# Substitutions in a nanobody against a restriction endonuclease subunit S from Bacteroidales

Target, restriction endonuclease subunit S (possibly one domain of it), numbered sequentially: RINPDFTPCDNGHSEKFPYEIPKTWIWCGHNSILDISGGAQPAKSYFETQPKPNYIRLYQIRDYGESPIPVYIPINLASKQTEKGDILLARYGGSLGKVFHAEQGAYNVAMAKIIFKFENLIYKEFAYYYYLSDLYQGRLKEISRTAQAGFNSTDFNDMYFPLPPLAEQQRIVQKIDKLFFVLDNIQNALEV

Starting nanobody (VHH), also numbered sequentially: QVQLVESGGGSVQAGGSLRLSCAASGSIPSPQMWGWYRQAPGKQRELVAAISYTGTPMYADFVKGRFTISRDNAKNTVYLQMNSLKPEDTAVYYCKAFDLGYSILLLLDRYWGQGTQVTVSS

Modelled complex:
Amino acid sequence: RINPDFTPCDNGHSEKFPYEIPKTWIWCGHNSILDISGGAQPAKSYFETQPKPNYIRLYQIRDYGESPIPVYIPINLASKQTEKGDILLARYGGSLGKVFHAEQGAYNVAMAKIIFKFENLIYKEFAYYYYLSDLYQGRLKEISRTAQAGFNSTDFNDMYFPLPPLAEQQRIVQKIDKLFFVLDNIQNALEV
Amino acid sequence: QVQLVESGGGSVQAGGSLRLSCAASGSIPSPQMWGWYRQAPGKQRELVAAISYTGTPMYADFVKGRFTISRDNAKNTVYLQMNSLKPEDTAVYYCKAFDLGYSILLLLDRYWGQGTQVTVSS
Repeated sequence: RINPDFTPCDNGHSEKFPYEIPKTWIWCGHNSILDISGGAQPAKSYFETQPKPNYIRLYQIRDYGESPIPVYIPINLASKQTEKGDILLARYGGSLGKVFHAEQGAYNVAMAKIIFKFENLIYKEFAYYYYLSDLYQGRLKEISRTAQAGFNSTDFNDMYFPLPPLAEQQRIVQKIDKLFFVLDNIQNALEV
Repeated sequence: QVQLVESGGGSVQAGGSLRLSCAASGSIPSPQMWGWYRQAPGKQRELVAAISYTGTPMYADFVKGRFTISRDNAKNTVYLQMNSLKPEDTAVYYCKAFDLGYSILLLLDRYWGQGTQVTVSS
């Protein structure tokens, strides 16, 4: 459509949506309720390997893995920051598709922070599992096949977010958590 | 490397209580999932309790309300409060941390502690 008066959320009544959803759920365009904010870093000459007054930790993707290498930058140059529990997405490279629960600190260009446009609409952990789901991961694989140097917010224009009522989002998260505990327990039993 | 350090084990008489703690070291993020496992001599390691990032717990059937798992994300620490201890609870207790990464099906990165001994005498 030339005119962008399209309703940003819709209940799954059209074949343009990934699949049918319950009547109490709504399909939303991703960018209508969520946004992404890429990270930043100053010149490497500002990097310190030890904590210092008025410095903040700058997180890179490796710091959310098994072998972190802490780096610190002046707080006044930390234009892009996360709070503990924010959601970070890996933007490019071999880490594409990774989703993290953020720590308090700055984050670099290899990651993007999820911005929630509305209070009390999306339970953060439900969004976390959305980014692990095929709804995001499958679309991300299609985007990455165009050999781009990462994604930006316009790459998310055609993504859909299924939006249950808030209480249902919380129930779904609890069910997903329990399924992962069962899977972990089975995996441990098979390794013995 | 991620290092998990258990503490709080020891000897206690039946009916007593112990509180186990496990902290992640090395400036790492809070794990997505924590678990406690135990292993008695000559037996297989078994799940005791697990807890998700938002605090959803799961307990093995033998716990029967005697143990409570909790986590403190600010301290990057998981706890196991063990009450009404029985001699059958004697084992080495291990904490475990795991993250899901970017594939819901297969990327359970797993980090184990070295274990802490719990001994319950009659």

None of these binders was made or tested in a laboratory; the structures are computed, and every statement about binding is a prediction.

## 1. Q32→M

The first mutant carried one substitution, Q32→M in CDR1. It was much less likely to bind than the starting nanobody, by the model, so the starting nanobody remained the working design. There, the binder's Q32 lay against H101 and Y128 of the target and hydrogen-bonded to Y128. With methionine the model settled on no reliable placement, so no new contacts can be described. Methionine's side chain is nonpolar and could not replace that hydrogen bond, which may be part of the reason.

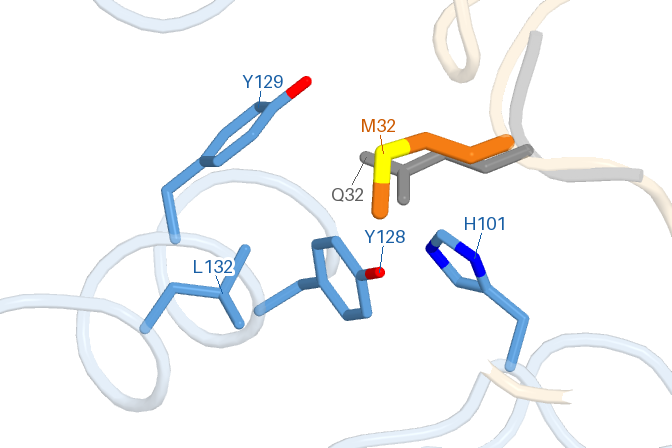
Q32→M laid onto the earlier pose, with the old side chain in gray, the new one in orange and target residues H101, Y128, Y129 and L132 in blue. Dashes in these pictures mark polar contacts in a single prediction; some don't hold up in repeat predictions, and the text doesn't count them.

## 2. R110→S

This mutant changed R110 to serine in CDR3. The model rated it much less likely to bind than the working design, and it was set aside. R110 had formed a salt bridge with the target's E191. Serine is short and uncharged, so it could not have kept that pairing, and the loss of charge probably mattered. Again the prediction gave no dependable pose from which to read replacement contacts.

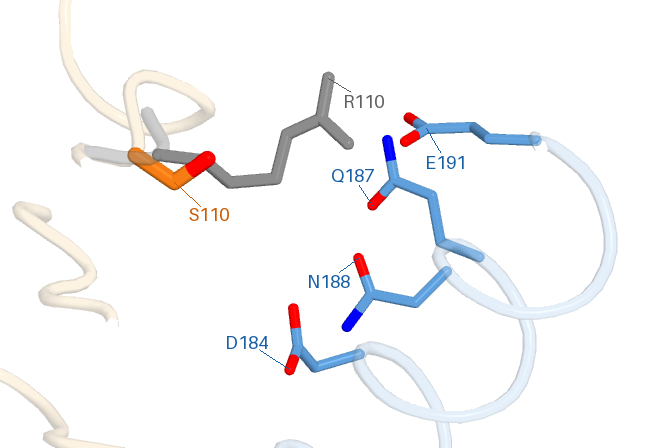
R110→S laid onto the earlier pose, near target residues D184, Q187, N188 and E191.

## 3. S52→R/F98→Y

Two substitutions were made together, S52→R in CDR2 and F98→Y in CDR3. The pair was predicted to be much less likely to bind, and the working design stood. S52 had touched the target's D177 and hydrogen-bonded to it, while F98 had rested against D184. No trustworthy arrangement emerged for the mutant. Arginine is far larger than serine, and its bulk may have been hard to fit at position 52, but the two changes were not tested apart.

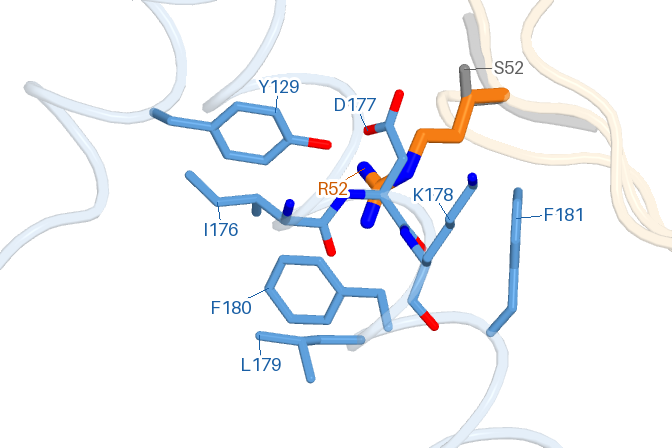
S52→R laid onto the earlier pose, near target residues including Y129, D177, K178, F180 and F181.

## 4. A50→M/Y53→S

Both substitutions fell in CDR2: A50→M and Y53→S. Together they made binding much less likely, by the model, and neither was carried forward. In the working design, A50 was in contact with F181 of the target, and Y53 lay against G85 and H101. The mutant's pose was too uncertain to show what replaced these contacts. Serine lacks the broad aromatic ring that tyrosine had offered G85 and H101, a likely loss, though the larger side chain at position 50 could equally be to blame.

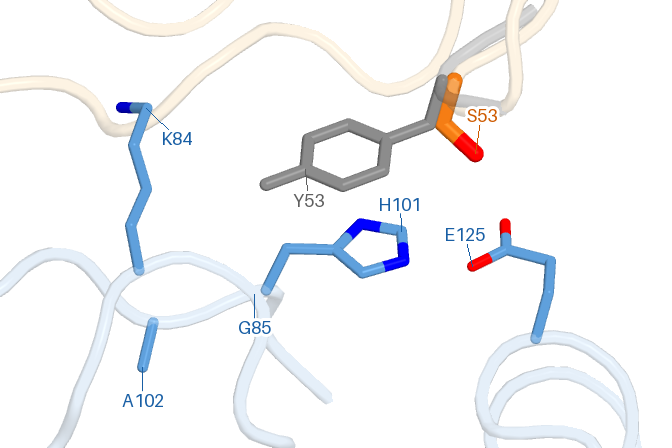
Y53→S laid onto the earlier pose, near target residues K84, G85, H101, A102 and E125.

## 5. F98→T/Y111→T

Here two aromatic residues of CDR3, F98 and Y111, were both changed to threonine. The mutant was more likely to bind than the starting nanobody, by the model, and it became the working design. F98 had lain against the target's D184 and Y111 against E66. Afterwards T98 made only slight contact with D184, and T111 had no lasting contact with the target. Elsewhere, the binder's Q32 gained hydrogen bonds to H101 and E125, the backbone of Y102 gained one to Q137, and M33 lost its contact with D177. Both aromatic rings had faced acidic residues, a poor match in polarity, so little may have been given up. Which threonine helped, or whether both did, is unresolved.

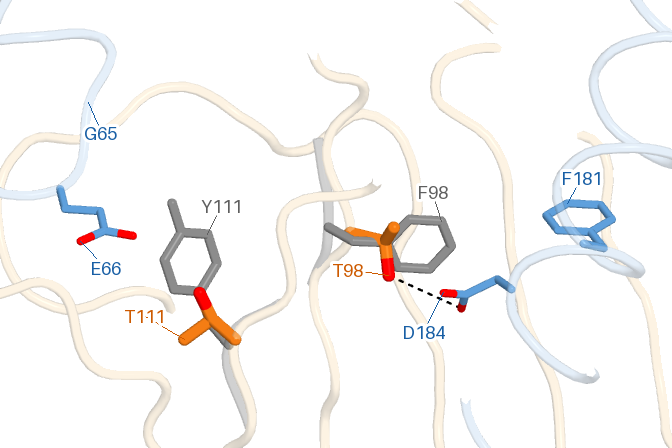
F98→T and Y111→T, near target residues G65, E66, F181 and D184.

## 6. P57→T

A single CDR2 substitution, P57→T, was added to the working design. By the model this mutant was more likely to bind, and the threonine was kept. Its direct contacts hardly changed: P57 had grazed the target's F181, and T57 grazed both K178 and F181. That small difference does not explain the improvement. Because nothing else was altered, however, the predicted gain belongs to this substitution.

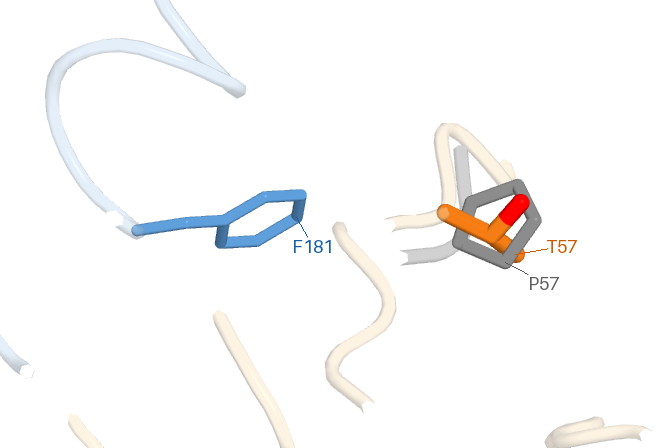
P57→T, near target residue F181.

## 7. S52→P/Y102→M

The next mutant combined S52→P in CDR2 with Y102→M in CDR3. It was much less likely to bind than the working design, according to the model, and was dropped. S52 had hydrogen-bonded to D177 and touched D177 and F181; P52 kept only the contact with D177. Y102 had touched G97 and K98, with its side chain hydrogen-bonded to the backbone of G94 and its own backbone to Q137. M102 still touched G97 and K98 but lost both hydrogen bonds. The binder's T56 also lost its hydrogen bond to D177, while T54 gained one there. Each new side chain lacked the hydroxyl of the old one, which probably weakened the polar contacts, though the two effects cannot be separated.

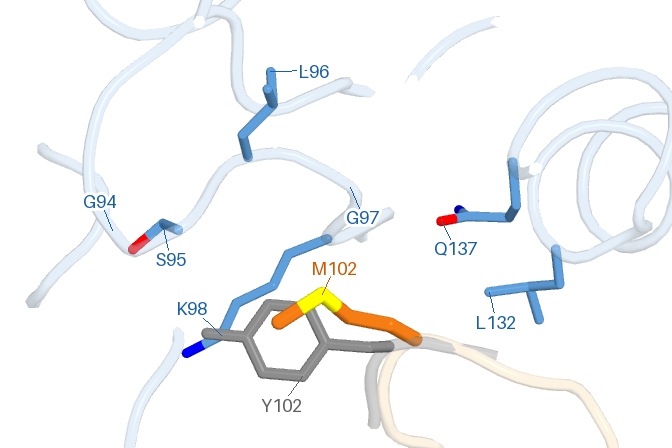
Y102→M, near target residues including G94, G97, K98, L132 and Q137.

## 8. T56→P/I104→V

T56→P in CDR2 was paired with I104→V in CDR3. The model judged the mutant much less likely to bind, leaving the working design unchanged. T56 had hydrogen-bonded to D177 and touched both D177 and K178, whereas P56 only brushed D177 and F181. I104 had reached Y129, L132, I176 and F180; V104 touched L132 alone. A hydrogen bond from the binder's T98 to D184 appeared, but did not offset the rest. Valine is smaller than isoleucine and may have filled this greasy patch less well, while proline removed a polar partner for D177. Either could have driven the result.

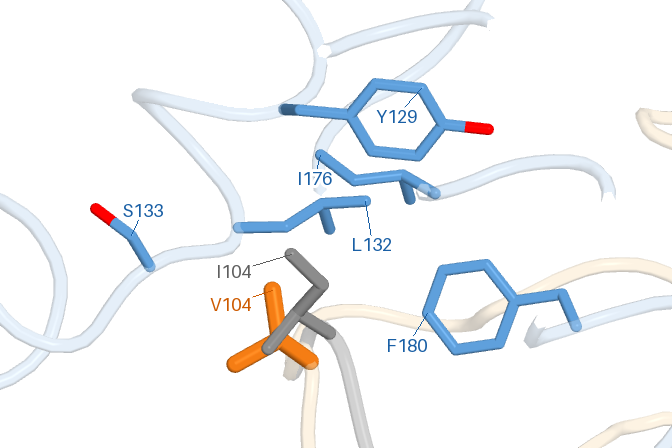
I104→V, near target residues Y129, L132, S133, I176 and F180.

## 9. S52→N/S103→N

Two serines became asparagine, S52 in CDR2 and S103 in CDR3. Binding was again predicted to be much less likely than for the working design, and both serines stayed. N52 preserved everything listed for S52: the hydrogen bond to D177 and the contacts with D177 and F181. S103 had only grazed L132, and N103 lost even that. T56 lost its contact with K178, and the side chain of Y102 lost its hydrogen bond to the backbone of G94. These modest shifts do not account for so large a drop, and the responsible substitution is unknown.

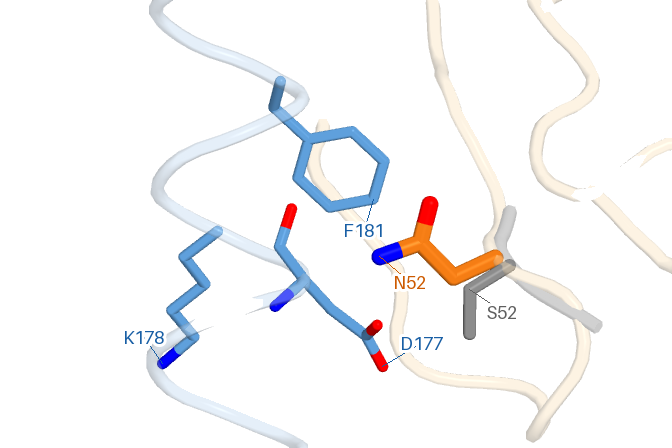
S52→N, near target residues D177, K178 and F181.

## 10. M58→D/L107→D

This mutant placed aspartate at two hydrophobic positions, M58 in CDR2 and L107 in CDR3. It was more likely to bind than the working design, by the model, and both aspartates were carried forward. D58 stayed against the target's F181, as M58 had been. Position 107 had no lasting contact with the target before or after. The framework residue R45 gained hydrogen bonds to N188 through both its backbone and its side chain, while Y37 and K96 lost theirs to the same residue. Since L107 had touched nothing on the target, replacing it with a polar residue probably cost little there. The contacts do not show which aspartate brought the gain.

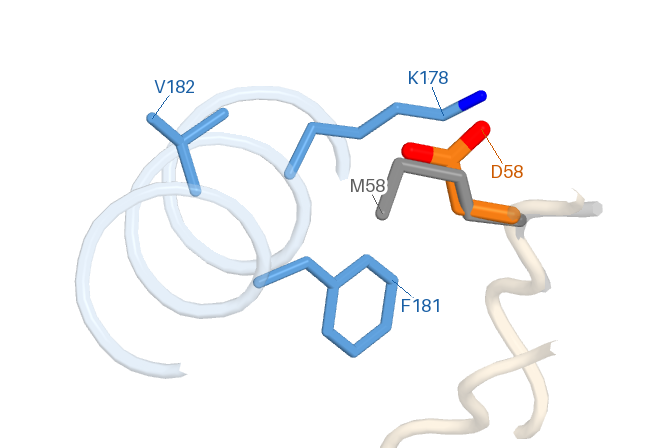
M58→D, near target residues K178, F181 and V182.

## 11. Q32→H/D107→L

Q32→H in CDR1 was combined with D107→L, which restored the original leucine in CDR3. The model made this mutant much less likely to bind, so the working design kept Q32 and D107. H32 retained the contact with Y128 and the hydrogen bond to Y129, and added contact with Y129. L107 touched nothing on the target. R45 lost its hydrogen bonds to N188, while Y37 and K96 regained theirs. The direct contacts of H32 looked sound, so they do not explain the fall, and the pair leaves its source open.

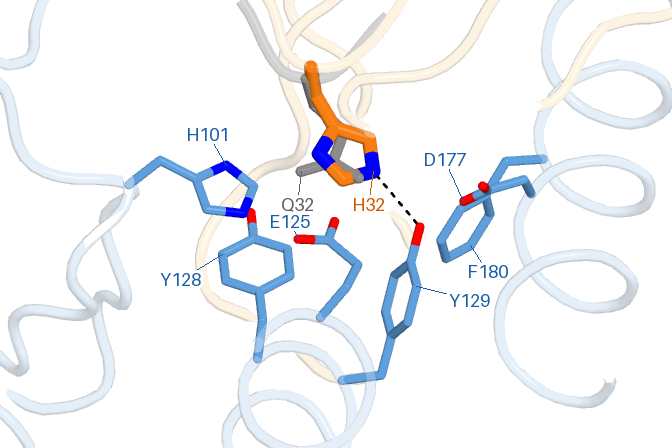
Q32→H, near target residues including H101, E125, Y128, Y129 and F180.

## 12. S30→R/I104→W

The substitutions were S30→R in CDR1 and I104→W in CDR3. Together they were less likely to bind than the working design, in the model's estimate, and were not adopted. S30 had hydrogen-bonded to K84, and its backbone to E103. R30 formed a salt bridge with E103 but brought its positive charge close to that of K84. I104 had rested against L132 and F180; W104 found no lasting contact, and the binder's L100 lost its contact with Y129. Tryptophan was probably too bulky for the space isoleucine had filled, though the arginine may also have contributed.

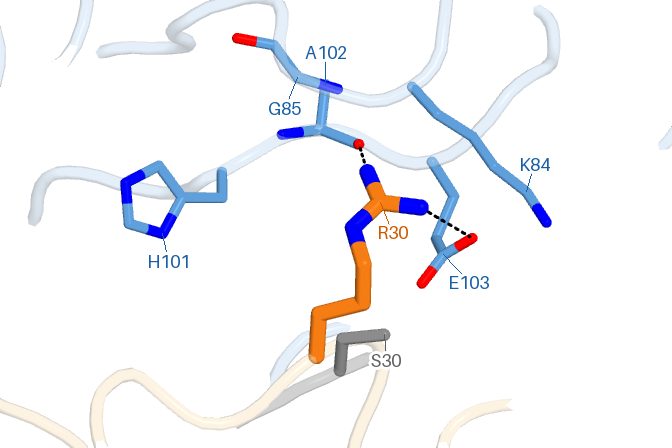
S30→R, near target residues K84, G85, H101, A102 and E103.

## 13. P29→S/I104→L

P29→S in CDR1 accompanied I104→L in CDR3. This mutant, too, was predicted less likely to bind, and the working design was retained. P29 had touched D63, Y64 and E103, but S29 reached only Y64. L104 kept L132 and F180, added Y129 and S133, and gained a backbone-to-backbone hydrogen bond with L132. Away from these sites, Y37 lost its hydrogen bond to D184, and R45 lost those to N188. The smaller serine gave up contacts, which may have outweighed the gains around L104, but the pairing prevents a firm assignment.

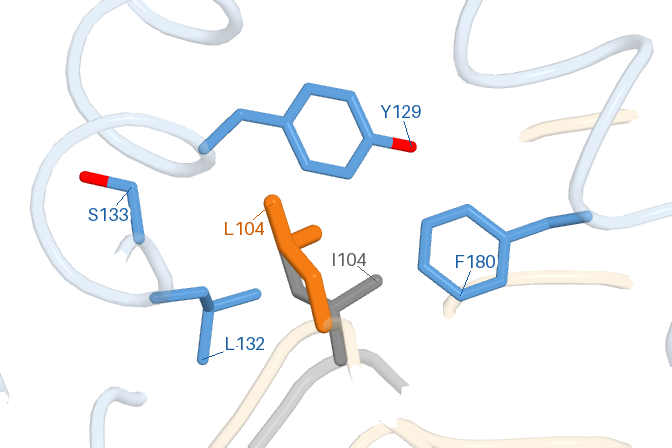
I104→L, near target residues Y129, L132, S133 and F180.

## 14. T57→G

One CDR2 residue was altered, T57→G. The mutant was less likely to bind than the working design, by the model, and T57 was kept. The backbone of T57 had hydrogen-bonded to K178; G57 only skimmed K178 and F181. R45 also lost its hydrogen bonds to N188 and its salt bridge with E191, while S27 gained a hydrogen bond to R57 of the target. Glycine, like the original proline, lacks a polar side chain, which may be why threonine was favored over both.

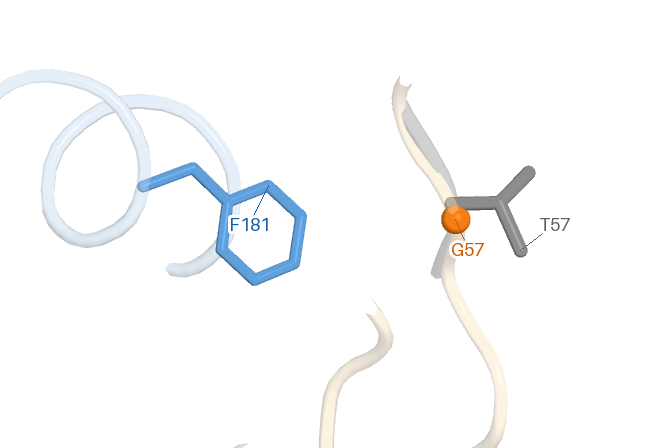
T57→G, near target residue F181.

## 15. P29→S/Q32→H

The last mutant joined two CDR1 substitutions, P29→S and Q32→H. It was less likely to bind, by the model's reckoning, and the working design was unchanged. S29 again touched only Y64, losing D63 and E103. H32 kept Y128 and the hydrogen bond to Y129, and added contact with Y129. Y37 lost its hydrogen bond to D184, and R45 lost those to N188, as in the other mutant with S29. The reduced reach of serine is a plausible cause, but H32 cannot be excluded.

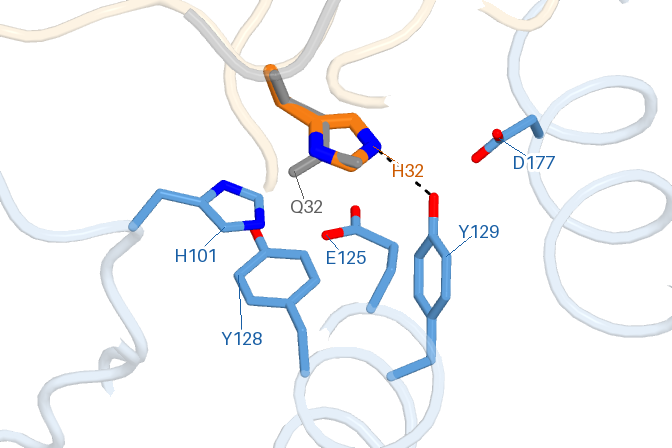
Q32→H, near target residues H101, E125, Y128, Y129 and D177.

## The best design

The best design was the mutant that introduced D58 and D107. It differed from the starting nanobody by P57→T, M58→D, F98→T, L107→D and Y111→T, and was much more likely to bind than that start, by the model.

Best design: QVQLVESGGGSVQAGGSLRLSCAASGSIPSPQMWGWYRQAPGKQRELVAAISYTGTTDYADFVKGRFTISRDNAKNTVYLQMNSLKPEDTAVYYCKATDLGYSILLDLDRTWGQGTQVTVSS

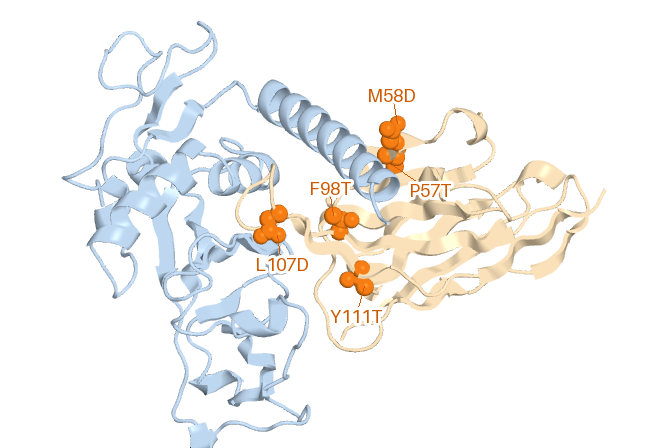
The whole final complex, with the target in pale blue, the binder in pale orange and the side chains that differ from the start as orange spheres.

## What this target wants from a binder

The predictions favor a polar CDR2 facing D177. S52 and T56 both hydrogen-bonded there, and every mutant that replaced either was much less likely to bind, by the model, though always alongside a second change. Keeping both is the cautious choice. At position 57 the evidence is cleaner: threonine was favored over proline and glycine in single substitutions.

In CDR1, Q32 suits the polar and aromatic surface around H101, Y128 and Y129. Methionine alone was strongly disfavored; histidine fared poorly in two pairs, despite good contacts. P29 appears worth keeping for its reach to D63, Y64 and E103, and S30 for its contacts with K84 and E103, where arginine met a like charge.

In CDR3, I104 fills a hydrophobic patch near L132 and F180. Valine, leucine and tryptophan all appeared in disfavored pairs, so a medium-sized isoleucine is the safest option. Y102 offers both contact and hydrogen bonds near G94, G97 and K98. Basic residues suit the acidic spots: K96 pairs with D184, and R45 with E191. R110 was paired with E191 at the start, and its loss alone was strongly disfavored.

What to avoid, on these predictions, is large aromatic side chains set against D184 and E66, where a pair of threonines was preferred, and hydrophobic residues at positions 58 and 107, where a pair of aspartates was preferred. The share of each partner in those two gains remains unknown. Good local contacts were not enough either: N52, H32 and L104 all kept or extended theirs in mutants that were predicted to bind less well.